User: The target is metallo-beta-lactamase domain-containing protein 1-like isoform X2 from Pecten maximus, possibly a single domain of it.

Target sequence: MYEVIILKEGYSQTEGPGHQKACGTITLLKGPKNIIVDTGNPWDKDLILKGLEDNGILPFEVRFIVGTSALSDKVGNLNLFTGAIQIIAGKIFHHENYYLHAFHQGIPYEIDDDVEVVPTAGHTGSDVSVIVRNTKLGTVAVTGKYVSYVN

Starting minibinder: MPEAKTLAELKALKKKETATVDLDGDPVELERLLKNRAAFGISFGGSEIPFVAVIDGDEATAYDYDSQDEVLEATVTSLEDFLDVLRRLRARLR

Folding the sequences together gives this model.
């Protein structure tokens, strides 16, 4: 059974014409395969490491990193999790090894029986969401909707 | 830096505390990484930490520090079992 833990709540707000403030939500999925969905900005490093420590998890025990998009506020700490399989911008990789998956055809990637990475309609065309089933709250969708793709 | 002579002494380290264990006449330095888990950075001399090991109950899992890949699993119920893990990890550096 997976536990959904918000390590940082994101936000997005318009500051004026052509000016937006935003930060991505950082989510830990604690379970049989520990997963982080979005790794925030570079200055979120200590917050992420503290959140993992509070949950008794080493970075080395994170099996998957999922970026809901490749925006700068989603990929700030990939380097903390070099042992994880990373799923970002339609690519699946571990170290320098890249694996093809038909995200562009709408096909989900299954991490296990309870967790899948699903292509979602987004501005970049390679956005994904993570669907987590059988949580205490039922089925949970983790998305990256806090950053605007208006360009 | 104190020498740990039992698995219990090693597990009693607090976060950031260090100890050595005697591996066939060579000191191996261990640093406790987490408060609530028996997780250790492992150094075979010098300033580098090539491996991390976690002992959960009777099971040990070791990771390469740089790649973070799991490199070893073993049953560990005694210091001698853990010394066998350290021997196998040291051999991987060659």
């Amino acid at each position: 059974m997976y536990e959904v833990i918000i390590l940082k709540e994101g936000y997005s707000q318009t500051e004026g014409p052509g000016h937006q403030k935003a930060c991505g939500t950082i989510t830990l999925l604690k379970g049989p395969k520990n997963i982080i969905v979005d790794t925030g900005n570079p200055w979120d490093k200590d917050l992420i490491l503290k959140g993992l420590e509070d949950n008794g998890i080493l970075p080395f025990e994170v099996r998957f990193i999922v970026g809901t998009s490749a925006l700068s506020d989603k990929v700030g700490n990939l380097n903390l999790f070099t042992g994880a399989i990373q799923i970002i911008a339609g690519k699946i990789f571990h170290h320098e090894n890249y694996y093809l998956h038909a995200f562009h055809q709408g096909i989900p990637y299954e991490i296990d029986d309870d967790v899948e990475v699903v292509p979602t309609a987004g501005h970049t065309g390679s956005d994904v969401s993570v669907i987590v089933r059988n949580t205490k709250l039922g089925t949970v969708a983790v998305t990256g909707k806090y950053v605007s793709y208006v360009n | 830096m104190p020498e740990a002579k039992t698995l219990a002494e090693l597990k009693a380290l607090k976060k950031k505390e260090t100890a050595t264990v005697d591996l066939d006449g060579d000191p191996v330095e261990l640093e406790r990484l987490l408060k609530n888990r028996a997780a250790f950075g492992i150094s075979f001399g010098g300033s580098e930490i090539p491996f991390v090991a976690v002992i959960d109950g009777d099971e040990a899992t070791a990771y390469d520090y740089d790649s973070q890949d799991e490199v070893l699993e073993a049953t560990v119920t005694s210091l001698e079992d853990f010394l066998d893990v350290l021997r196998r990890l040291r051999a991987r550096l060659r």

Expert: All structures and binding effects here are predictions from modelled interfaces, not measurements.

User: What happens with arginine in place of the binder's Tyr63 and asparagine in place of Gln68?

Expert: Computed binding goes down sharply, and the design has no reliable pose. Both original residues rest against target Phe60, and loop residue Gln68 also hydrogen-bonds to the backbone of target Leu80, Thr82 and Gly83. Losing the aromatic ring or shortening the amide's reach could each be responsible.

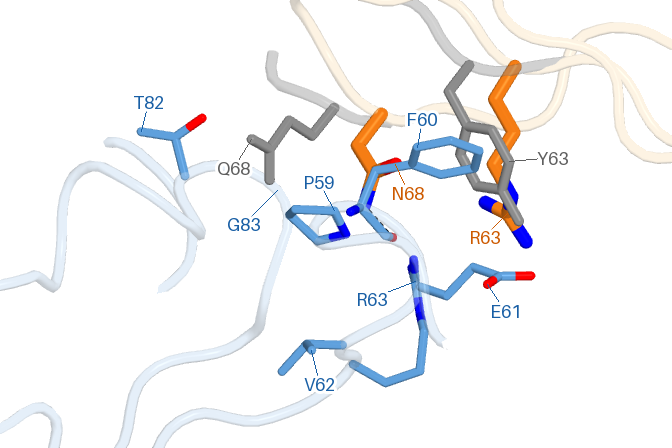
Arginine at 63 and asparagine at 68 near target Phe60, Thr82 and Gly83, with old side chains gray, new ones orange and target residues blue. Only one of the repeated predictions is pictured each time, with dashes for its possible hydrogen bonds; some don't hold up in repeat predictions, and the text doesn't count them.

User: Back on the starting design, what about glycine in place of Ser67?

Expert: It is predicted to bind far worse, with no dependable placement. Ser67 makes a backbone-to-backbone hydrogen bond with target Gly83. Glycine could make that bond too, so added loop flexibility may be the cause.

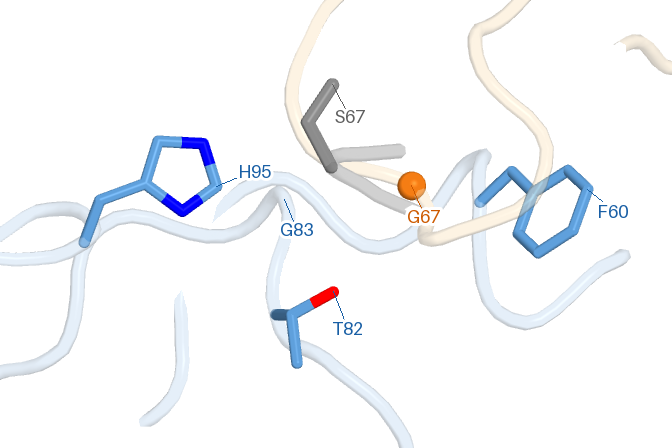
Glycine at 67, overlaid on the earlier pose, near target Thr82 and Gly83.

User: Isoleucine in place of Val54, with asparagine in place of Asp69?

Expert: The pair is predicted to impair binding severely, leaving the pose uncertain. Val54, on a strand, only grazes target Leu58, while Asp69 hydrogen-bonds to target His94 and His95. The histidines may prefer a charged acceptor, though the larger isoleucine could also matter.

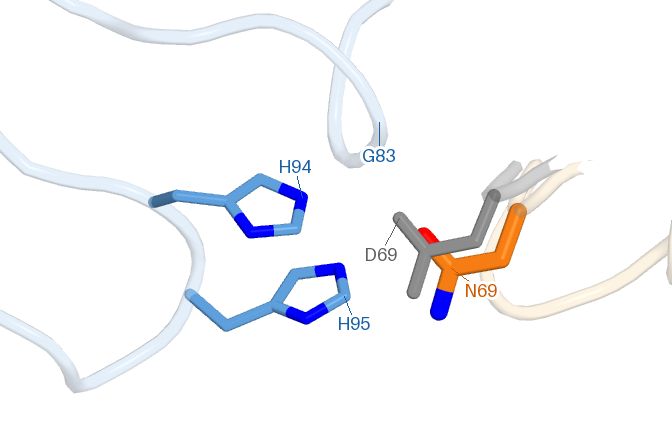
Asparagine at 69 near target His94 and His95.

User: How about arginine in place of Lys15 and tyrosine in place of Ser67?

Expert: Computed binding goes down, and no convincing pose emerges. Lys15 forms a salt bridge with target Glu53. Arginine keeps the charge but changes its geometry, while tyrosine adds bulk to the loop beside target Gly83. Their effects cannot be separated.

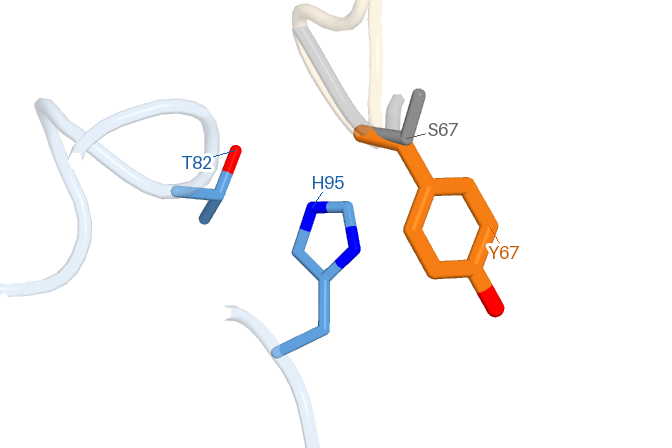
Tyrosine at 67 near target Thr82 and His95.

User: And glutamine in place of Lys15, plus asparagine in place of Leu34?

Expert: This design is predicted to bind much worse and has no settled pose. Glutamine lacks the charge that pairs with target Glu53, and asparagine is a polar substitute for a loop leucine lying against target Glu53 and Leu58. Either loss could count.

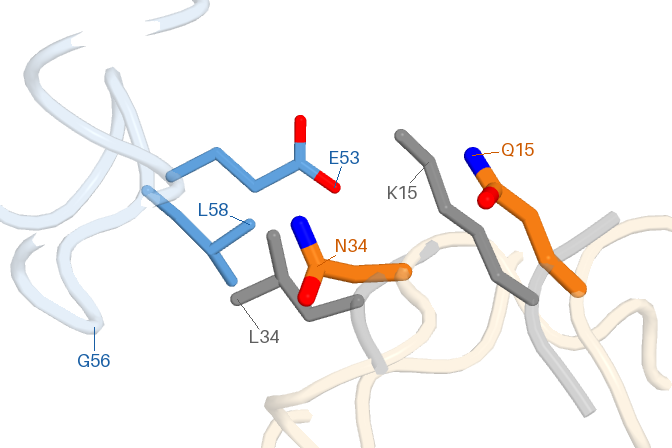
Glutamine at 15 and asparagine at 34 near target Glu53, Gly56 and Leu58.

User: What about arginine in place of Leu34 and alanine in place of Arg37?

Expert: Computed binding goes down steeply, again without a trustworthy pose. Arg37 forms a salt bridge with target Glu61 and a hydrogen bond to target Gly56's backbone. Alanine's side chain can do neither, and position 34 simultaneously trades hydrophobic packing for charge.

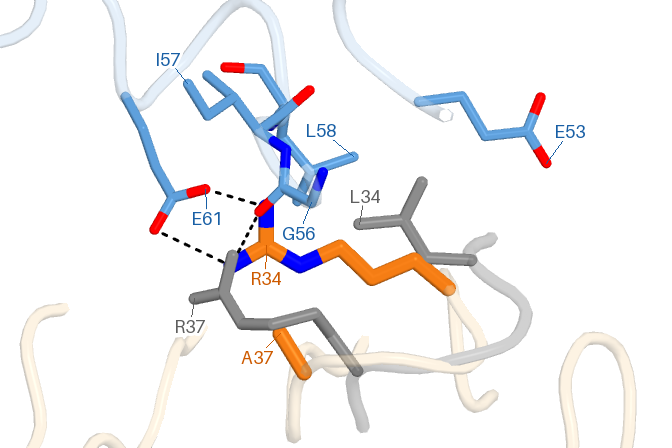
Arginine at 34 and alanine at 37 near target Gly56, Leu58 and Glu61.

User: What does leucine in place of Gln68 do?

Expert: It is predicted to impair binding greatly, and the placement becomes unreliable. Leucine might still pack against target Phe60 and Phe81, but its side chain cannot hydrogen-bond to the nearby target backbone. That suggests the glutamine's amide matters.

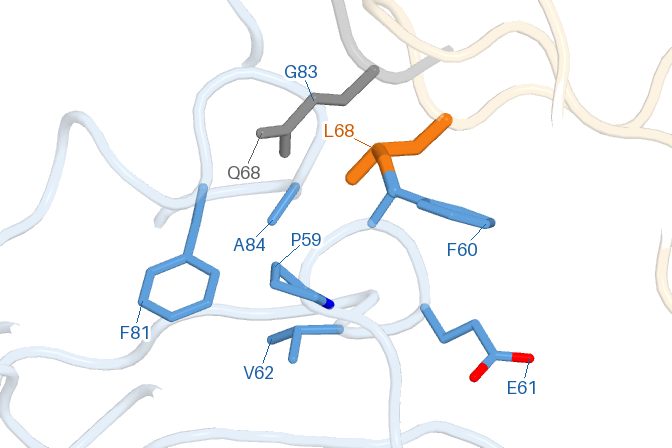
Leucine at 68 near target Phe60, Phe81 and Gly83.

User: Asparagine in place of Tyr65?

Expert: The design is predicted to bind worse, with its pose in doubt. Tyr65 lies against target Phe60 from a loop, and a small polar amide probably covers that ring poorly.

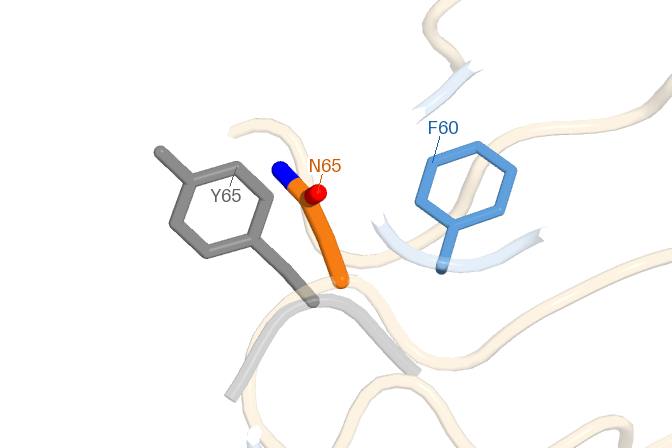
Asparagine at 65 near target Phe60.

User: How do lysine in place of Arg37 and alanine in place of Pro50 fare?

Expert: Computed binding goes up, making this the current lead. Lysine keeps the bonds to target Gly56 and Glu61, although packing against Gly56 disappears, as does binder Gln68's against target Phe81. Neither residue at 50 steadily touches the target. Alanine may suit that strand better than proline, but the contacts do not explain the gain.

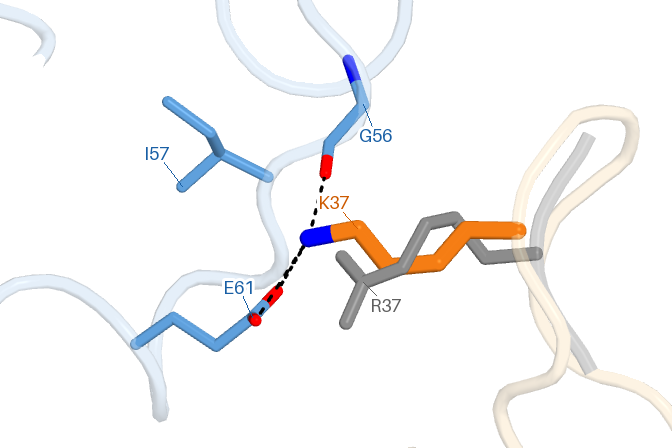
Lysine at 37 near target Gly56 and Glu61.

User: On that lead, what about valine in place of Asn36?

Expert: This is predicted to improve binding, and it becomes the current lead. Asparagine has no lasting target contact from this loop, while valine just brushes target Gly56. A little nonpolar contact may help, though that is thin evidence.

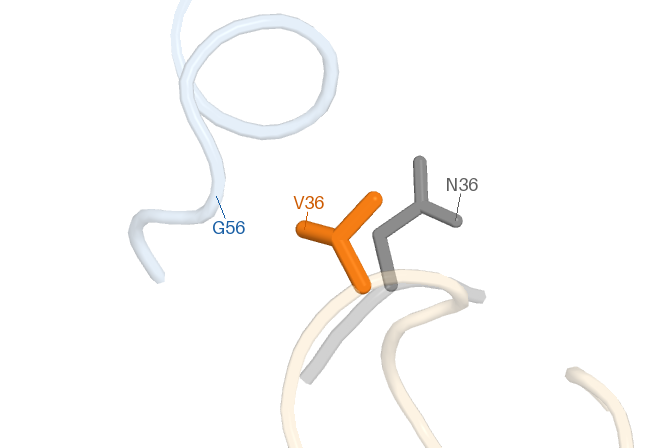
Valine at 36 near target Gly56.

User: Aspartate in place of Lys16?

Expert: Computed binding is essentially unchanged, so the current lead stays. Neither side chain keeps contact with the target from this strand, which probably explains why reversing the charge is tolerated.

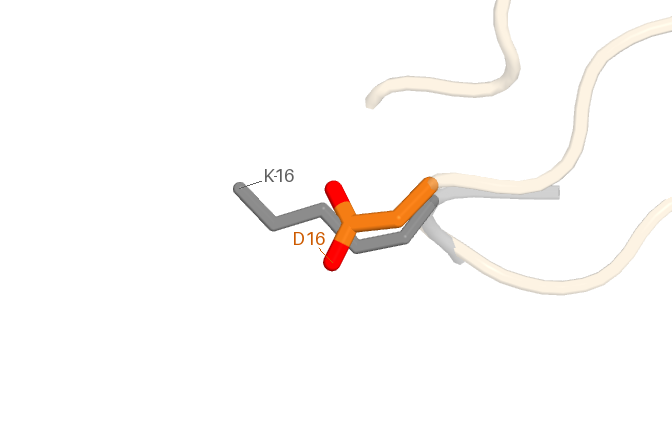
Aspartate at 16, with no target residue close enough to draw.

User: And glutamate in place of Leu34?

Expert: That design is predicted to bind far worse, with no credible pose. In the current lead, Leu34 sits against target Gly56 and Leu58. A carboxylate suits that nonpolar contact poorly and may also repel nearby target Glu53.

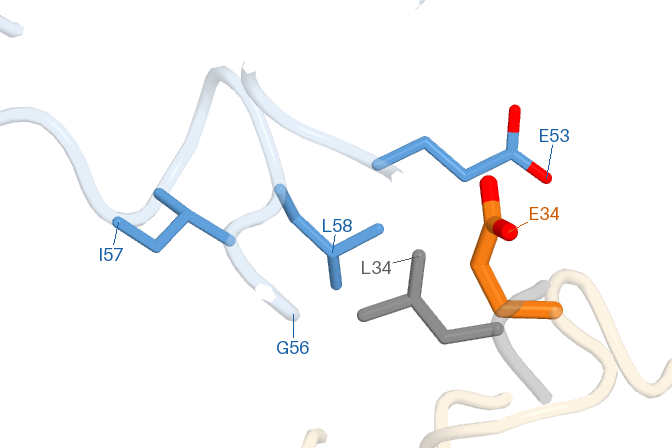
Glutamate at 34 near target Glu53, Gly56 and Leu58.

User: What about threonine in place of Glu29 and tryptophan in place of Leu33?

Expert: Together they are predicted to improve binding, and both enter the current lead. Leu33 reaches only target Leu58, whereas tryptophan spans Leu58 and Phe60, and binder Ala39 now also meets Leu58. Position 29 has no steady target contact either way. Broader hydrophobic coverage is a plausible reason, but neither replacement is tested alone.

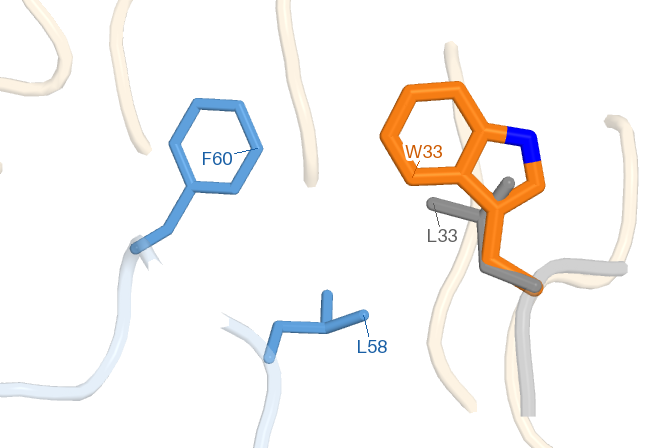
Tryptophan at 33 near target Leu58 and Phe60.

User: Phenylalanine in place of Val52?

Expert: Computed binding goes down a long way, so valine stays. From its strand, Val52 contacts target Phe60. Phenylalanine reaches target Leu58 as well, and binder Gln68 gains a hydrogen bond to target Gly83, but binder Ala39 loses Leu58. The larger ring may crowd an already filled patch.

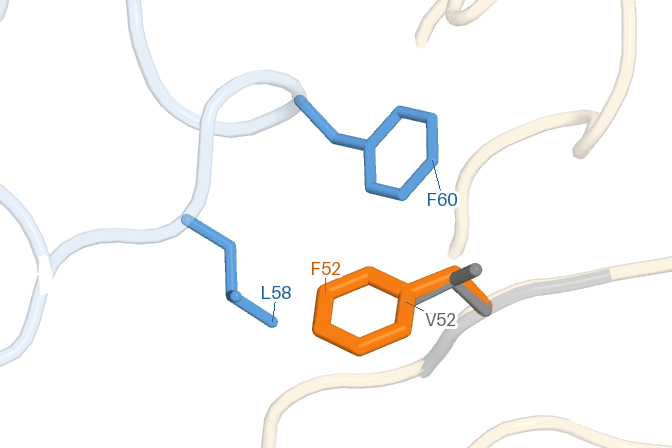
Phenylalanine at 52 near target Leu58 and Phe60.

User: Serine in place of Leu34, with glycine in place of Gln68?

Expert: The design is predicted to bind much worse than the current lead. Serine gives up leucine's packing on target Glu53, Gly56 and Leu58. Glycine only skims the target, losing the hydrogen bonds to its Leu80 and Thr82. Binder Trp33 also leaves target Phe60, and Tyr63 leaves target Glu61. New packing by binder Val36 and Lys37 apparently cannot compensate.

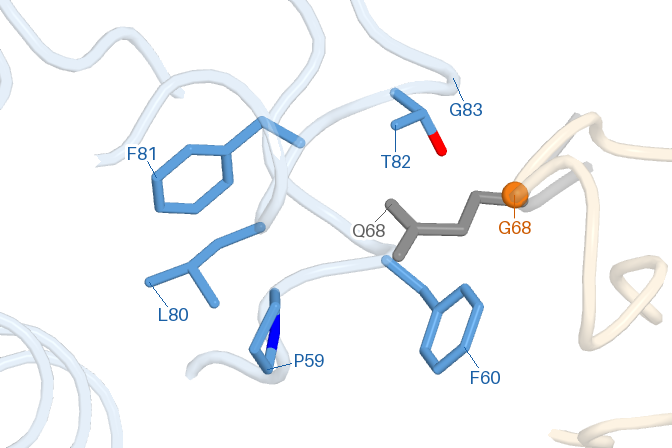
Glycine at 68 near target Phe60, Leu80 and Thr82.

User: Which design is best overall?

Expert: The one carrying Thr29, Trp33, Val36, Lys37 and Ala50. It has a confidently modelled interface and is predicted to bind far better than the start.

Final sequence: MPEAKTLAELKALKKKETATVDLDGDPVTLERWLKVKAAFGISFGGSEIAFVAVIDGDEATAYDYDSQDEVLEATVTSLEDFLDVLRRLRARLR

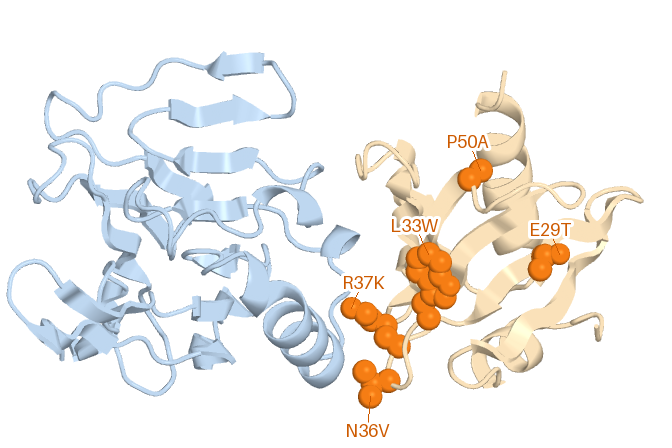
The final complex, with the target pale blue, the binder pale orange and side chains that differ from the start as orange spheres.

User: What does this target want from a binder?

Expert: The predictions favor well-fitted hydrophobic cover over target Leu58 and Phe60: tryptophan at binder position 33, leucine at 34, small residues at 39 and 52, and tyrosines at 63 and 65.

Around that patch, they favor positive side chains at 15 and 37 for target Glu53 and Glu61, and aspartate at 69 for target His94 and His95, although these positions only ever change alongside others. Serine at 67 and glutamine at 68 hydrogen-bond to the target loop around Thr82, and valine is preferred to asparagine at 36.

They disfavor polar or charged residues at 34, a bulky ring at 52, asparagine at 65, glycine at 67 and losing the long amide at 68.